# Side-chain replacements in a nanobody against a DUF3168 protein

The starting design is a 123-residue nanobody, modelled against a DUF3168 domain-containing protein from Oxalobacteraceae. It sits on a helical surface and the loops beside it.

Target sequence: MSVEAKITTALSAIDELALPDGEAAVYQDDFPQPEKGEPKWPAVRFTLMPGEVHADISGDGDEDTDDIRVQIDVVSKTPKERRVIWDKVRAAMKKIDPPALLQAPPDMSRDLETKTYRAMGDWVIYGSSE

Starting nanobody: QVQLQESGGGLVQAGGSLRLSCAASERILDFFIMGWFRQAPGREREFLAQIVLRTGYKYYAESVKDRTTISRDNAKNTVYLEMNNLNADDTGIYFCAAALDYGDGGAGDYHYWGQGTQVTVSS

Folding the sequences together gives this model.
């Protein structure tokens, strides 16, 4: 199972993100863009970025860092809902294997155009040691 | 001690369907995920489908997702696998499994296993 599927599965255990028919409001990279209106809230997206490349000094090009950086955005209609979902995201990310570790306190903001509340955090999934 | 028991296997005609059941000795909501695997002789166990038991989120192996459905009945402590349009390559032993916590989703992450049920697809 890929890291993306693993993150999605873990976050899909969060009640507030459940959708009908066995779906979840957990997205990679982009929130869905419906033809009219706004995406359905609450929702979470995550973005994977490669970590620092340690072996590129040799120039072989095949080795990426084992670390994976994950940015996660929680978006909701109320600050209370944002806090509840954020706490559940933190708990879920700690429980994946290998665990994802939050790097700093979350960035909290409000979007006045959409009247939504956002929490954003950065996690690292460290690679296995040998 | 958790026990998982598969049923519903047997002989199926090619082009037909199967519906397997996995009864758990404990509440299925006490697990993080339950899933289905299969094993043909001389091959490794192959992941088919899993369900997040708290929310019902479903994840399928790409090779079977177009003809497979996983479902659950919390009141009966049972998870189901439906698979349509069967062919000879679907012959094997089908296993139910459960995990208590998060992992990478491979067979090594499932903590409890049923004994398996044989499915044989005939022409």
């Amino acid at each position: 199972m890929s890291v993306e599927a693993k993150i999605t599965t873990a976050l899909s255990a969060i009640d507030e993100l459940a959708l009908p028919d066995g779906e979840a409001a957990v997205y990679q990279d982009d929130f869905p863009q419906p033809e009219k209106g706004e995406p359905k809230w609450p929702a979470v997206r995550f973005t994977l970025m490669p970590g620092e490349v340690h072996a590129d000094i040799s120039g072989d090009g095949d080795e990426d860092t084992d670390d994976i950086r994950v940015q996660i955005d929680v978006v909701s209609k109320t600050p209370k809902e944002r806090r509840v979902i954020w706490d559940k995201v933190r708990a879920a990310m700690k429980k994946i294997d290998p665990p994802a570790l939050l790097q700093a306190p979350p960035d909290m903001s409000r979007d006045l155009e959409t009247k939504t509340y956002r929490a954003m955090g950065d996690w690292v999934i460290y690679g296995s040691s040998e | 001690q958790v026990q998982l028991q598969e049923s519903g296997g047997g002989l199926v005609q090619a082009g037909g369907s199967l519906r397997l059941s996995c009864a758990a000795s404990e509440r299925i909501l006490d697990f993080f995920i339950m899933g289905w695997f299969r094993q043909a002789p001389g091959r490794e166990r192959e992941f088919l489908a899993q369900i997040v038991l708290r929310t019902g989120y479903k994840y399928y192996a790409e090779s079977v997702k177009d003809r497979t459905t996983i479902s659950r009945d919390n009141a009966k402590n049972t998870v189901y696998l439906e698979m349509n349009n069967l062919n000879a390559d679907d012959t094997g032993i089908y296993f139910c499994a459960a995990a208590l916590d998060y992992g990478d989703g491979g067979a090594g992450d499932y903590h409890y296993w049923g004994q398996g049920t044989q499915v044989t697809v005939s022409s």

Numbering runs sequentially along each chain, without an antibody scheme. All structures here are computed, so every effect on binding is a prediction rather than a measurement.

The binder's CDR2 loop lies along the target's N-terminal helix. Its Tyr57 fits between that helix and target Glu23 and Ala24, Arg54 forms a salt bridge with target Asp15, and Thr55 and Lys58 hydrogen-bond to the target backbone. Binder Val52 and Thr55, with Phe32 from CDR1, gather around target Ala13. From CDR3, Tyr102 reaches toward target Lys95 and Ile96.

Each design is compared with the reference, the best design so far, which is initially the starting nanobody.

## Tyr57Phe

The Tyr57Phe variant is predicted to be about as able to bind as the reference, which stays. The ring keeps its contacts with target Thr8, Ser12, Glu23 and Ala24, losing only Thr9, so the hydroxyl appears dispensable.

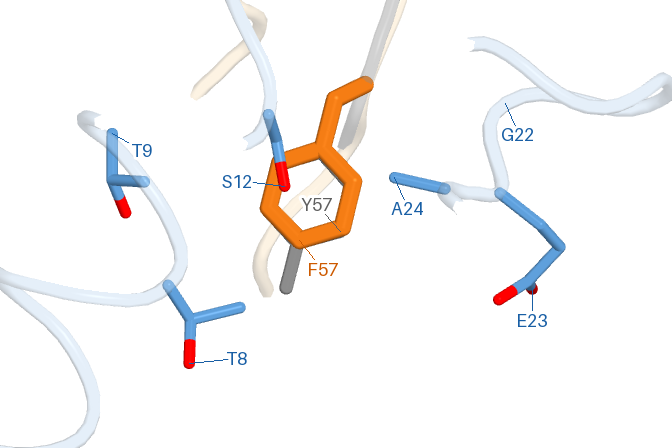
Tyr57Phe, with the old side chain in gray, the new in orange, and target residues including Thr8, Ser12 and Glu23 in blue. In every panel, a dashed line is a polar contact in that particular model; the text counts only contacts that most of the models share.

## Gly56His/Tyr102Gln

Following Gly56His/Tyr102Gln, the modelled complex shows impaired binding. Binder His56 settles against target Gly22, while Gln102 keeps target Ala10, Lys95 and Ile96 but loses Ala92. A polar amide may suit this largely nonpolar patch less than a ring does, though either replacement could be responsible.

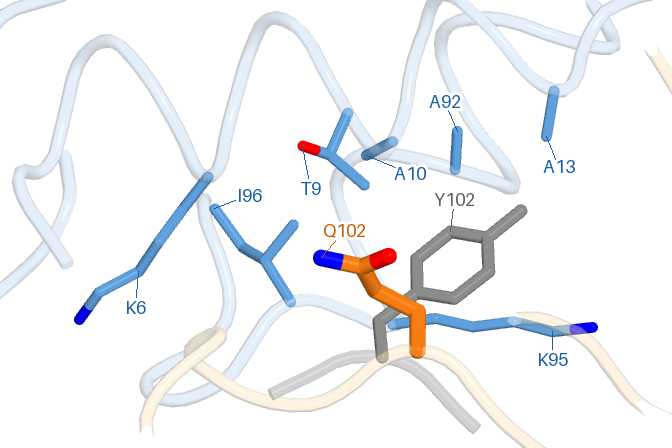
Tyr102Gln beside target Ala10, Ala92, Lys95 and Ile96.

## Tyr102Glu/Gly103Tyr

With Tyr102Glu/Gly103Tyr built in, the target is expected to find the binder a looser partner. Binder Glu102 gives up the tyrosine's packing and only grazes target Ala13 and Lys95. The new ring at 103 merely brushes that same lysine, apparently too little to compensate.

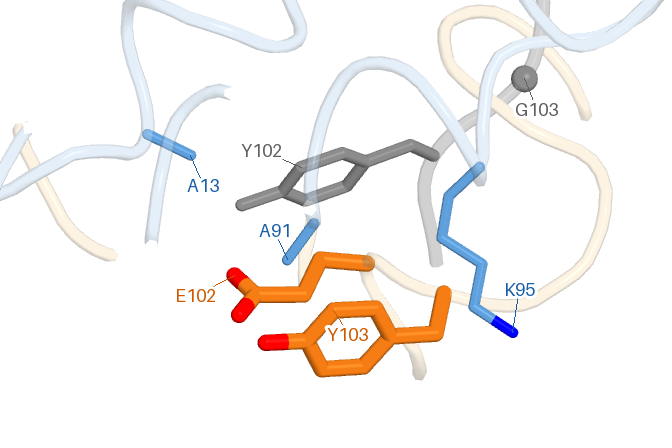
Tyr102Glu/Gly103Tyr near target Ala13, Ala91 and Lys95, with the old binder overlaid on the new pose.

## Phe32Leu/Tyr57Phe

Phe32Leu/Tyr57Phe in the binder greatly weakens predicted binding, and the nanobody can no longer be placed reliably. Since Tyr57Phe alone is about neutral, suspicion falls on Leu32, which may not cover target Ala13 as the broader phenyl ring does.

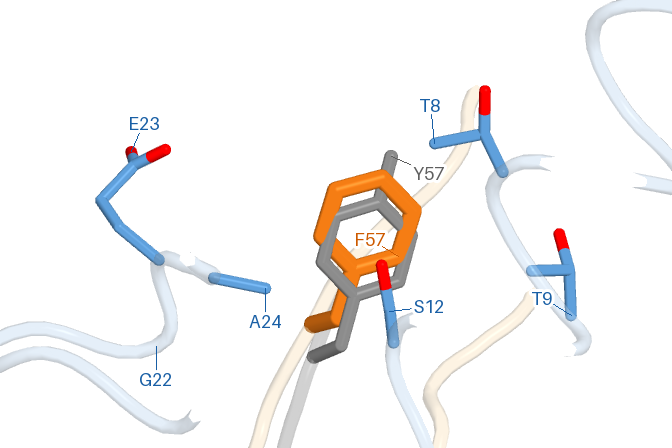
Tyr57Phe among target Thr8, Thr9, Ser12, Glu23 and Ala24.

## Lys58Thr/Gly103Ser

Bearing Lys58Thr/Gly103Ser, the binder is predicted to bind far less strongly. In the reference, binder Lys58 makes a main-chain hydrogen bond with target Gly22, and Gly103 skims target Lys6 and Asp97. Branched threonine or the loss of a flexible glycine could alter loop shape, but without a trustworthy structure the cause remains open.

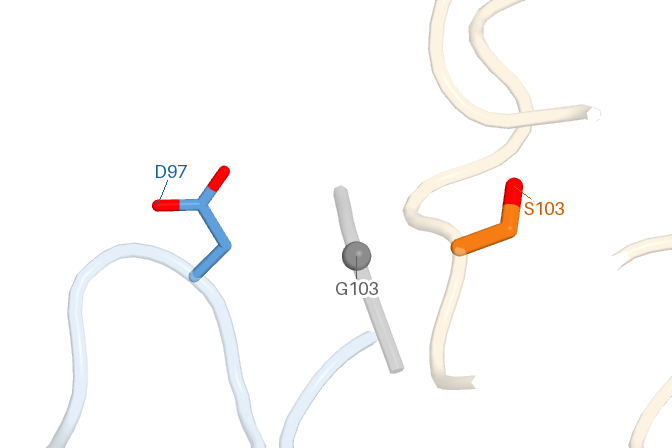
Gly103Ser near target Asp97, with the variant superimposed on the earlier design's pose.

## Tyr57Asp/Asp104Gly

If we introduce Tyr57Asp/Asp104Gly, we see much looser computed binding and no dependable arrangement of the complex. Aspartate at binder position 57 would remove the ring and put a negative charge near target Glu23, while Gly104 deletes the side chain that lay against target Lys6. Either could hurt.

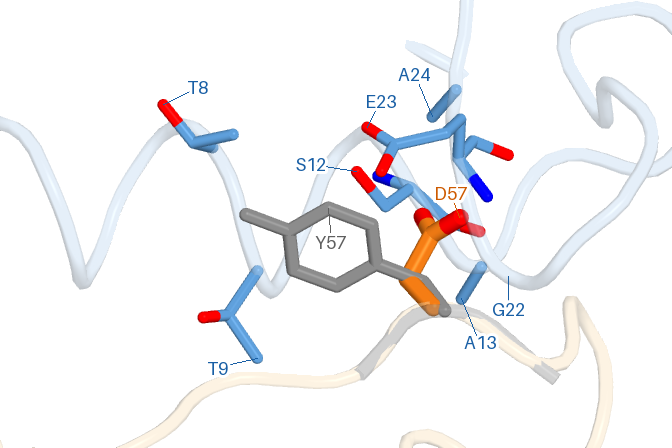
Tyr57Asp near target Thr8, Ser12 and Glu23, with the variant set onto the earlier design's pose.

## Tyr57Phe/Tyr102Leu

The Tyr57Phe/Tyr102Leu variant is predicted to be better able to bind, and it replaces the starting design as the reference. Binder Leu102 lies against target Met1, Lys6 and Thr9, away from the tyrosine's old patch, and Phe57 contacts target Thr8, Thr9 and Ser12.

Binder Gly103 gains a main-chain hydrogen bond with target Asp97, and Asp104 a salt bridge with target Lys6, although Lys58 loses its bond to target Gly22. Because Tyr57Phe alone changes little, leucine probably drives the gain, perhaps by letting CDR3 settle differently.

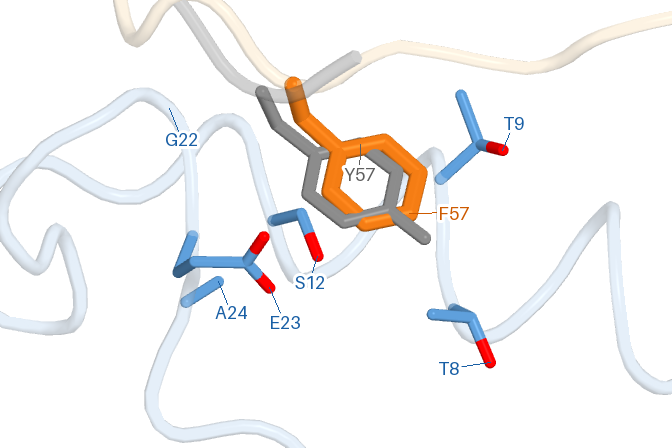
Tyr57Phe with target Thr8, Thr9, Ser12 and Gly22 to Ala24.

## Arg54Tyr/Phe57Tyr

Following Arg54Tyr/Phe57Tyr, the complex shows severely impaired predicted binding, and its geometry is uncertain. Neutral tyrosine cannot reproduce the salt bridge from binder Arg54 to target Asp15. That loss is the likelier cause, since position 57 has already accommodated tyrosine.

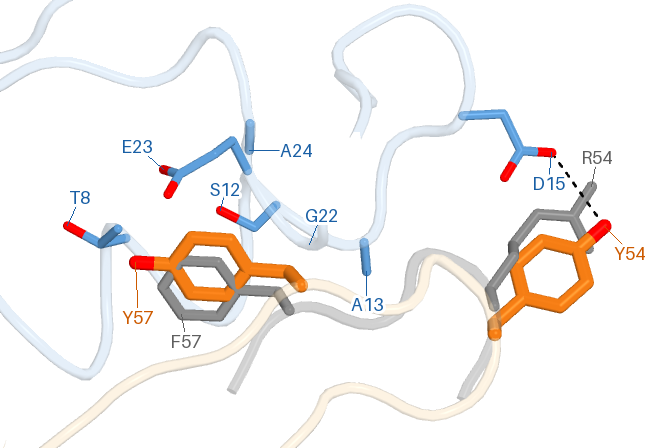
Arg54Tyr/Phe57Tyr beside target Ser12, Ala13, Asp15 and Glu23.

## Arg54Lys/Gly56Leu

Engineering in Arg54Lys/Gly56Leu is expected to give the target a far looser partner, and no convincing placement emerges. Lysine keeps the charge but lacks arginine's reach and forked hydrogen-bonding group for engaging target Asp15. Leucine adds bulk where binder Gly56 grazed target Gly22. The two effects cannot be separated.

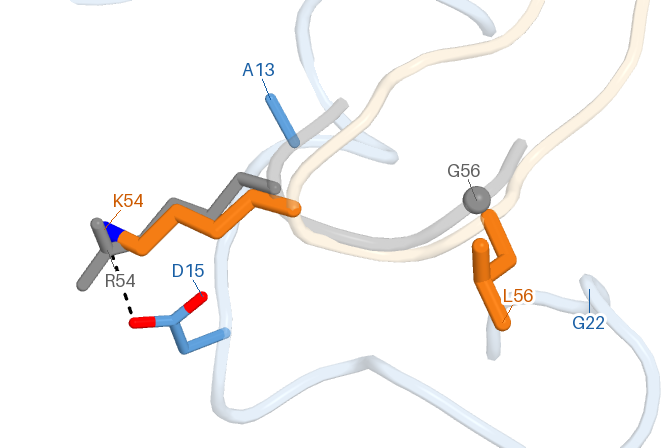
Arg54Lys/Gly56Leu near target Ala13, Asp15 and Gly22.

## Arg54Gly/Phe57Tyr

Arg54Gly/Phe57Tyr weakens modelled binding to the target. The salt bridge to target Asp15 disappears, and binder Leu102 leaves target Met1, Lys6 and Thr9. In exchange, binder Tyr57 and Lys58 regain the target loop from Gly22 to Ala24, and binder Phe32 and Gln50 engage target Thr9. These gains seem insufficient to cover the losses.

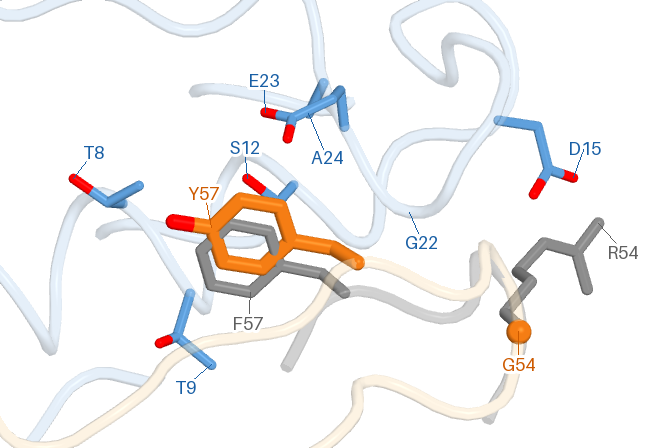
Arg54Gly/Phe57Tyr with target Thr8, Ser12, Asp15, Glu23 and Ala24.

## Phe57Ser/Gly105Leu

Carrying Phe57Ser/Gly105Leu, the binder is computed to bind much less strongly, with no well-defined position on the target. Serine is probably too small to cover target Thr8, Thr9 and Ser12 as the ring does. Leucine could also disturb CDR3, where Gly105 only brushed target Met1.

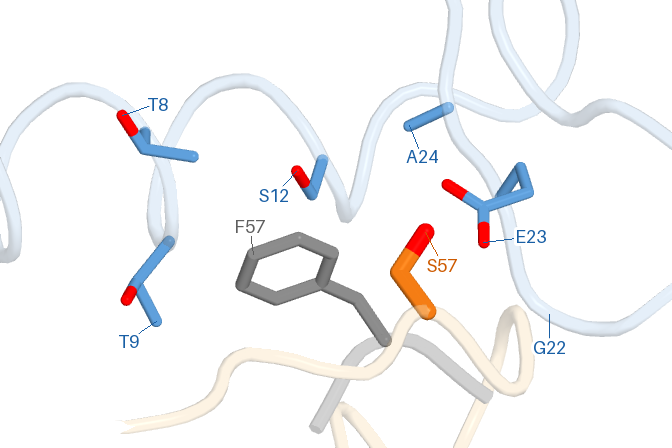
Phe57Ser beside target Thr8, Thr9, Ser12 and Glu23.

## Arg54Phe

If we introduce Arg54Phe alone, we see far looser predicted binding. Binder Phe54 still rests against target Asp15 but cannot pair with its charge. Contacts shift elsewhere too, with binder Tyr59 and Leu102 both releasing target Met1. This design isolates position 54 and suggests that filling the space is no substitute for the salt bridge.

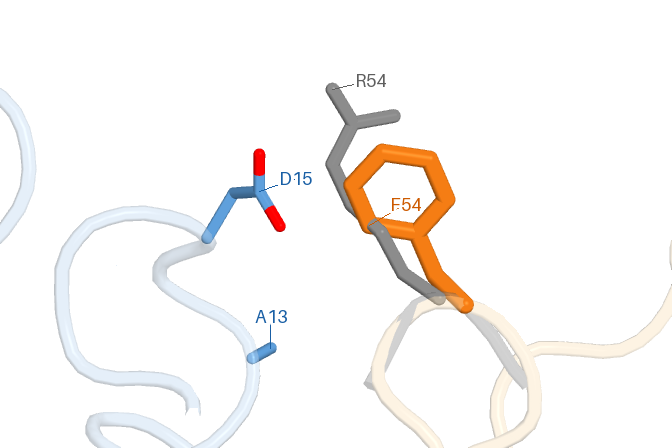
Arg54Phe next to target Ala13 and Asp15.

## Tyr59Met/Ala107Pro

Tyr59Met/Ala107Pro is predicted to leave the binder better able to bind, and both replacements join Phe57 and Leu102 in the reference. Where binder Tyr59 met target Met1 and Ala5, Met59 lies along the helix at Ala5 and Thr8. Binder position 107 makes no consistent contact before or after.

Binder Gln50 gains a hydrogen bond to target Thr9, and Phe57 trades that threonine for target Glu23 and Ala24. CDR3 loses its hydrogen bond to target Asp97 and its salt bridge to target Lys6. Flexible methionine may fit the helix better, or proline may steady the loop, but neither is tested alone.

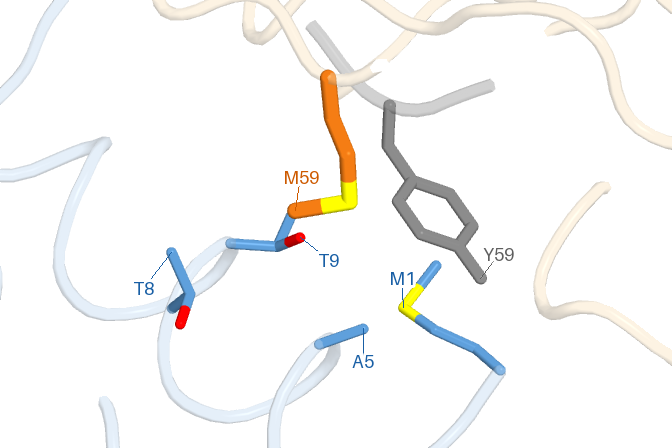
Tyr59Met with target Met1, Ala5, Thr8 and Thr9.

## Gly56Asn

Following Gly56Asn, the modelled complex shows essentially unchanged binding, and the reference keeps glycine. Either residue makes only glancing contact with target Gly22, so the amide seems to add little.

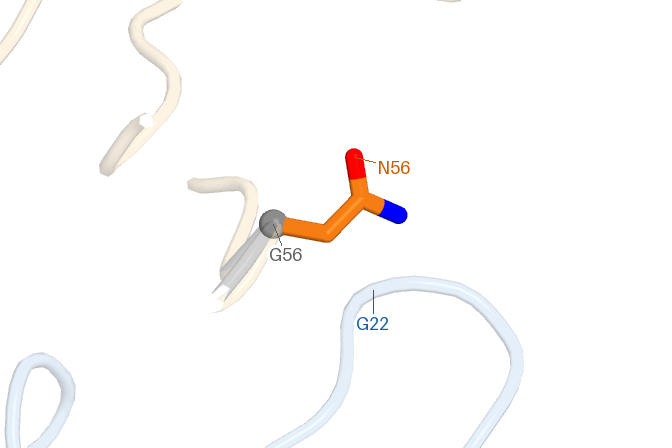
Gly56Asn beside target Gly22.

## Asp109Pro

With Asp109Pro, the target is expected to find the binder a tighter partner, and this design becomes the reference. Binder Asp109 only skimmed target Met1 and Lys6, and proline makes no lasting contact, so direct contacts do not explain the gain. Proline may restrict CDR3 to a useful shape. It also removes a negative charge that lay near target Asp97 in the starting design.

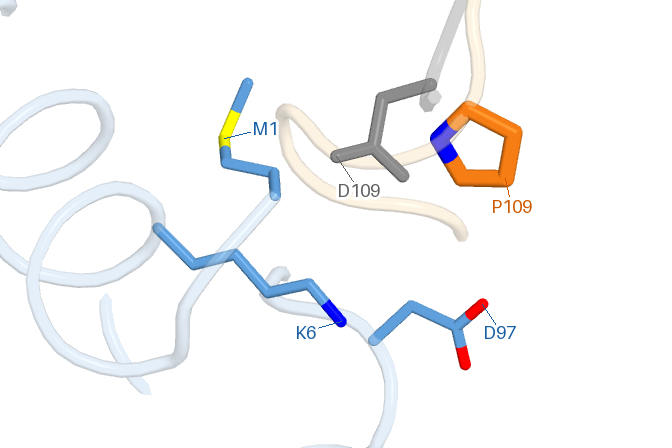
Asp109Pro with target Met1, Lys6 and Asp97.

## Tyr57Phe/Tyr59Met/Tyr102Leu/Ala107Pro/Asp109Pro

These replacements together make the best design, which has a confidently modelled interface and is predicted to bind far better than the start.

Final nanobody: QVQLQESGGGLVQAGGSLRLSCAASERILDFFIMGWFRQAPGREREFLAQIVLRTGFKMYAESVKDRTTISRDNAKNTVYLEMNNLNADDTGIYFCAAALDLGDGGPGPYHYWGQGTQVTVSS

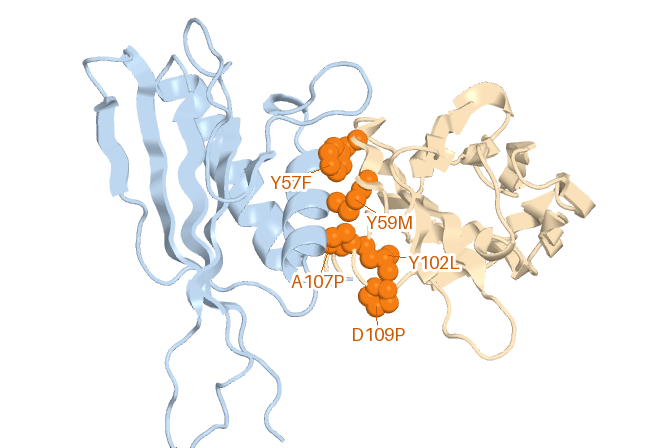
The whole final complex, with the target in pale blue, the binder in pale orange and side chains that differ from the start as orange spheres.

## What this target wants from a binder

The predictions favor an interface carried mainly by CDR2. Binder position 54 is best served by arginine, paired with target Asp15. Position 57 favors an aromatic ring, phenylalanine or tyrosine, between target Thr8, Ser12, Glu23 and Ala24. Binder Phe32, Val52 and Thr55 enclose the methyl group of target Ala13, and Met59 extends the packing to target Ala5 and Thr8. Hydrogen bonds join binder Gln50 to target Thr9, Thr55 to the backbone of target Ser12, and the Lys58 backbone to target Gly22.

In CDR3, the predictions favor leucine at 102 and prolines at 107 and 109, though Pro107 is never tested alone. In the final complex it rests against target Thr9, Ala10 and Ile96. Binder Leu102 and Pro109 are not among the main contacts there and may act through loop shape.

The predictions argue against replacing binder Arg54. Less certainly, because the evidence comes from paired replacements, they also disfavor a small polar or acidic residue at 57, leucine at 32, and glutamine or glutamate at 102.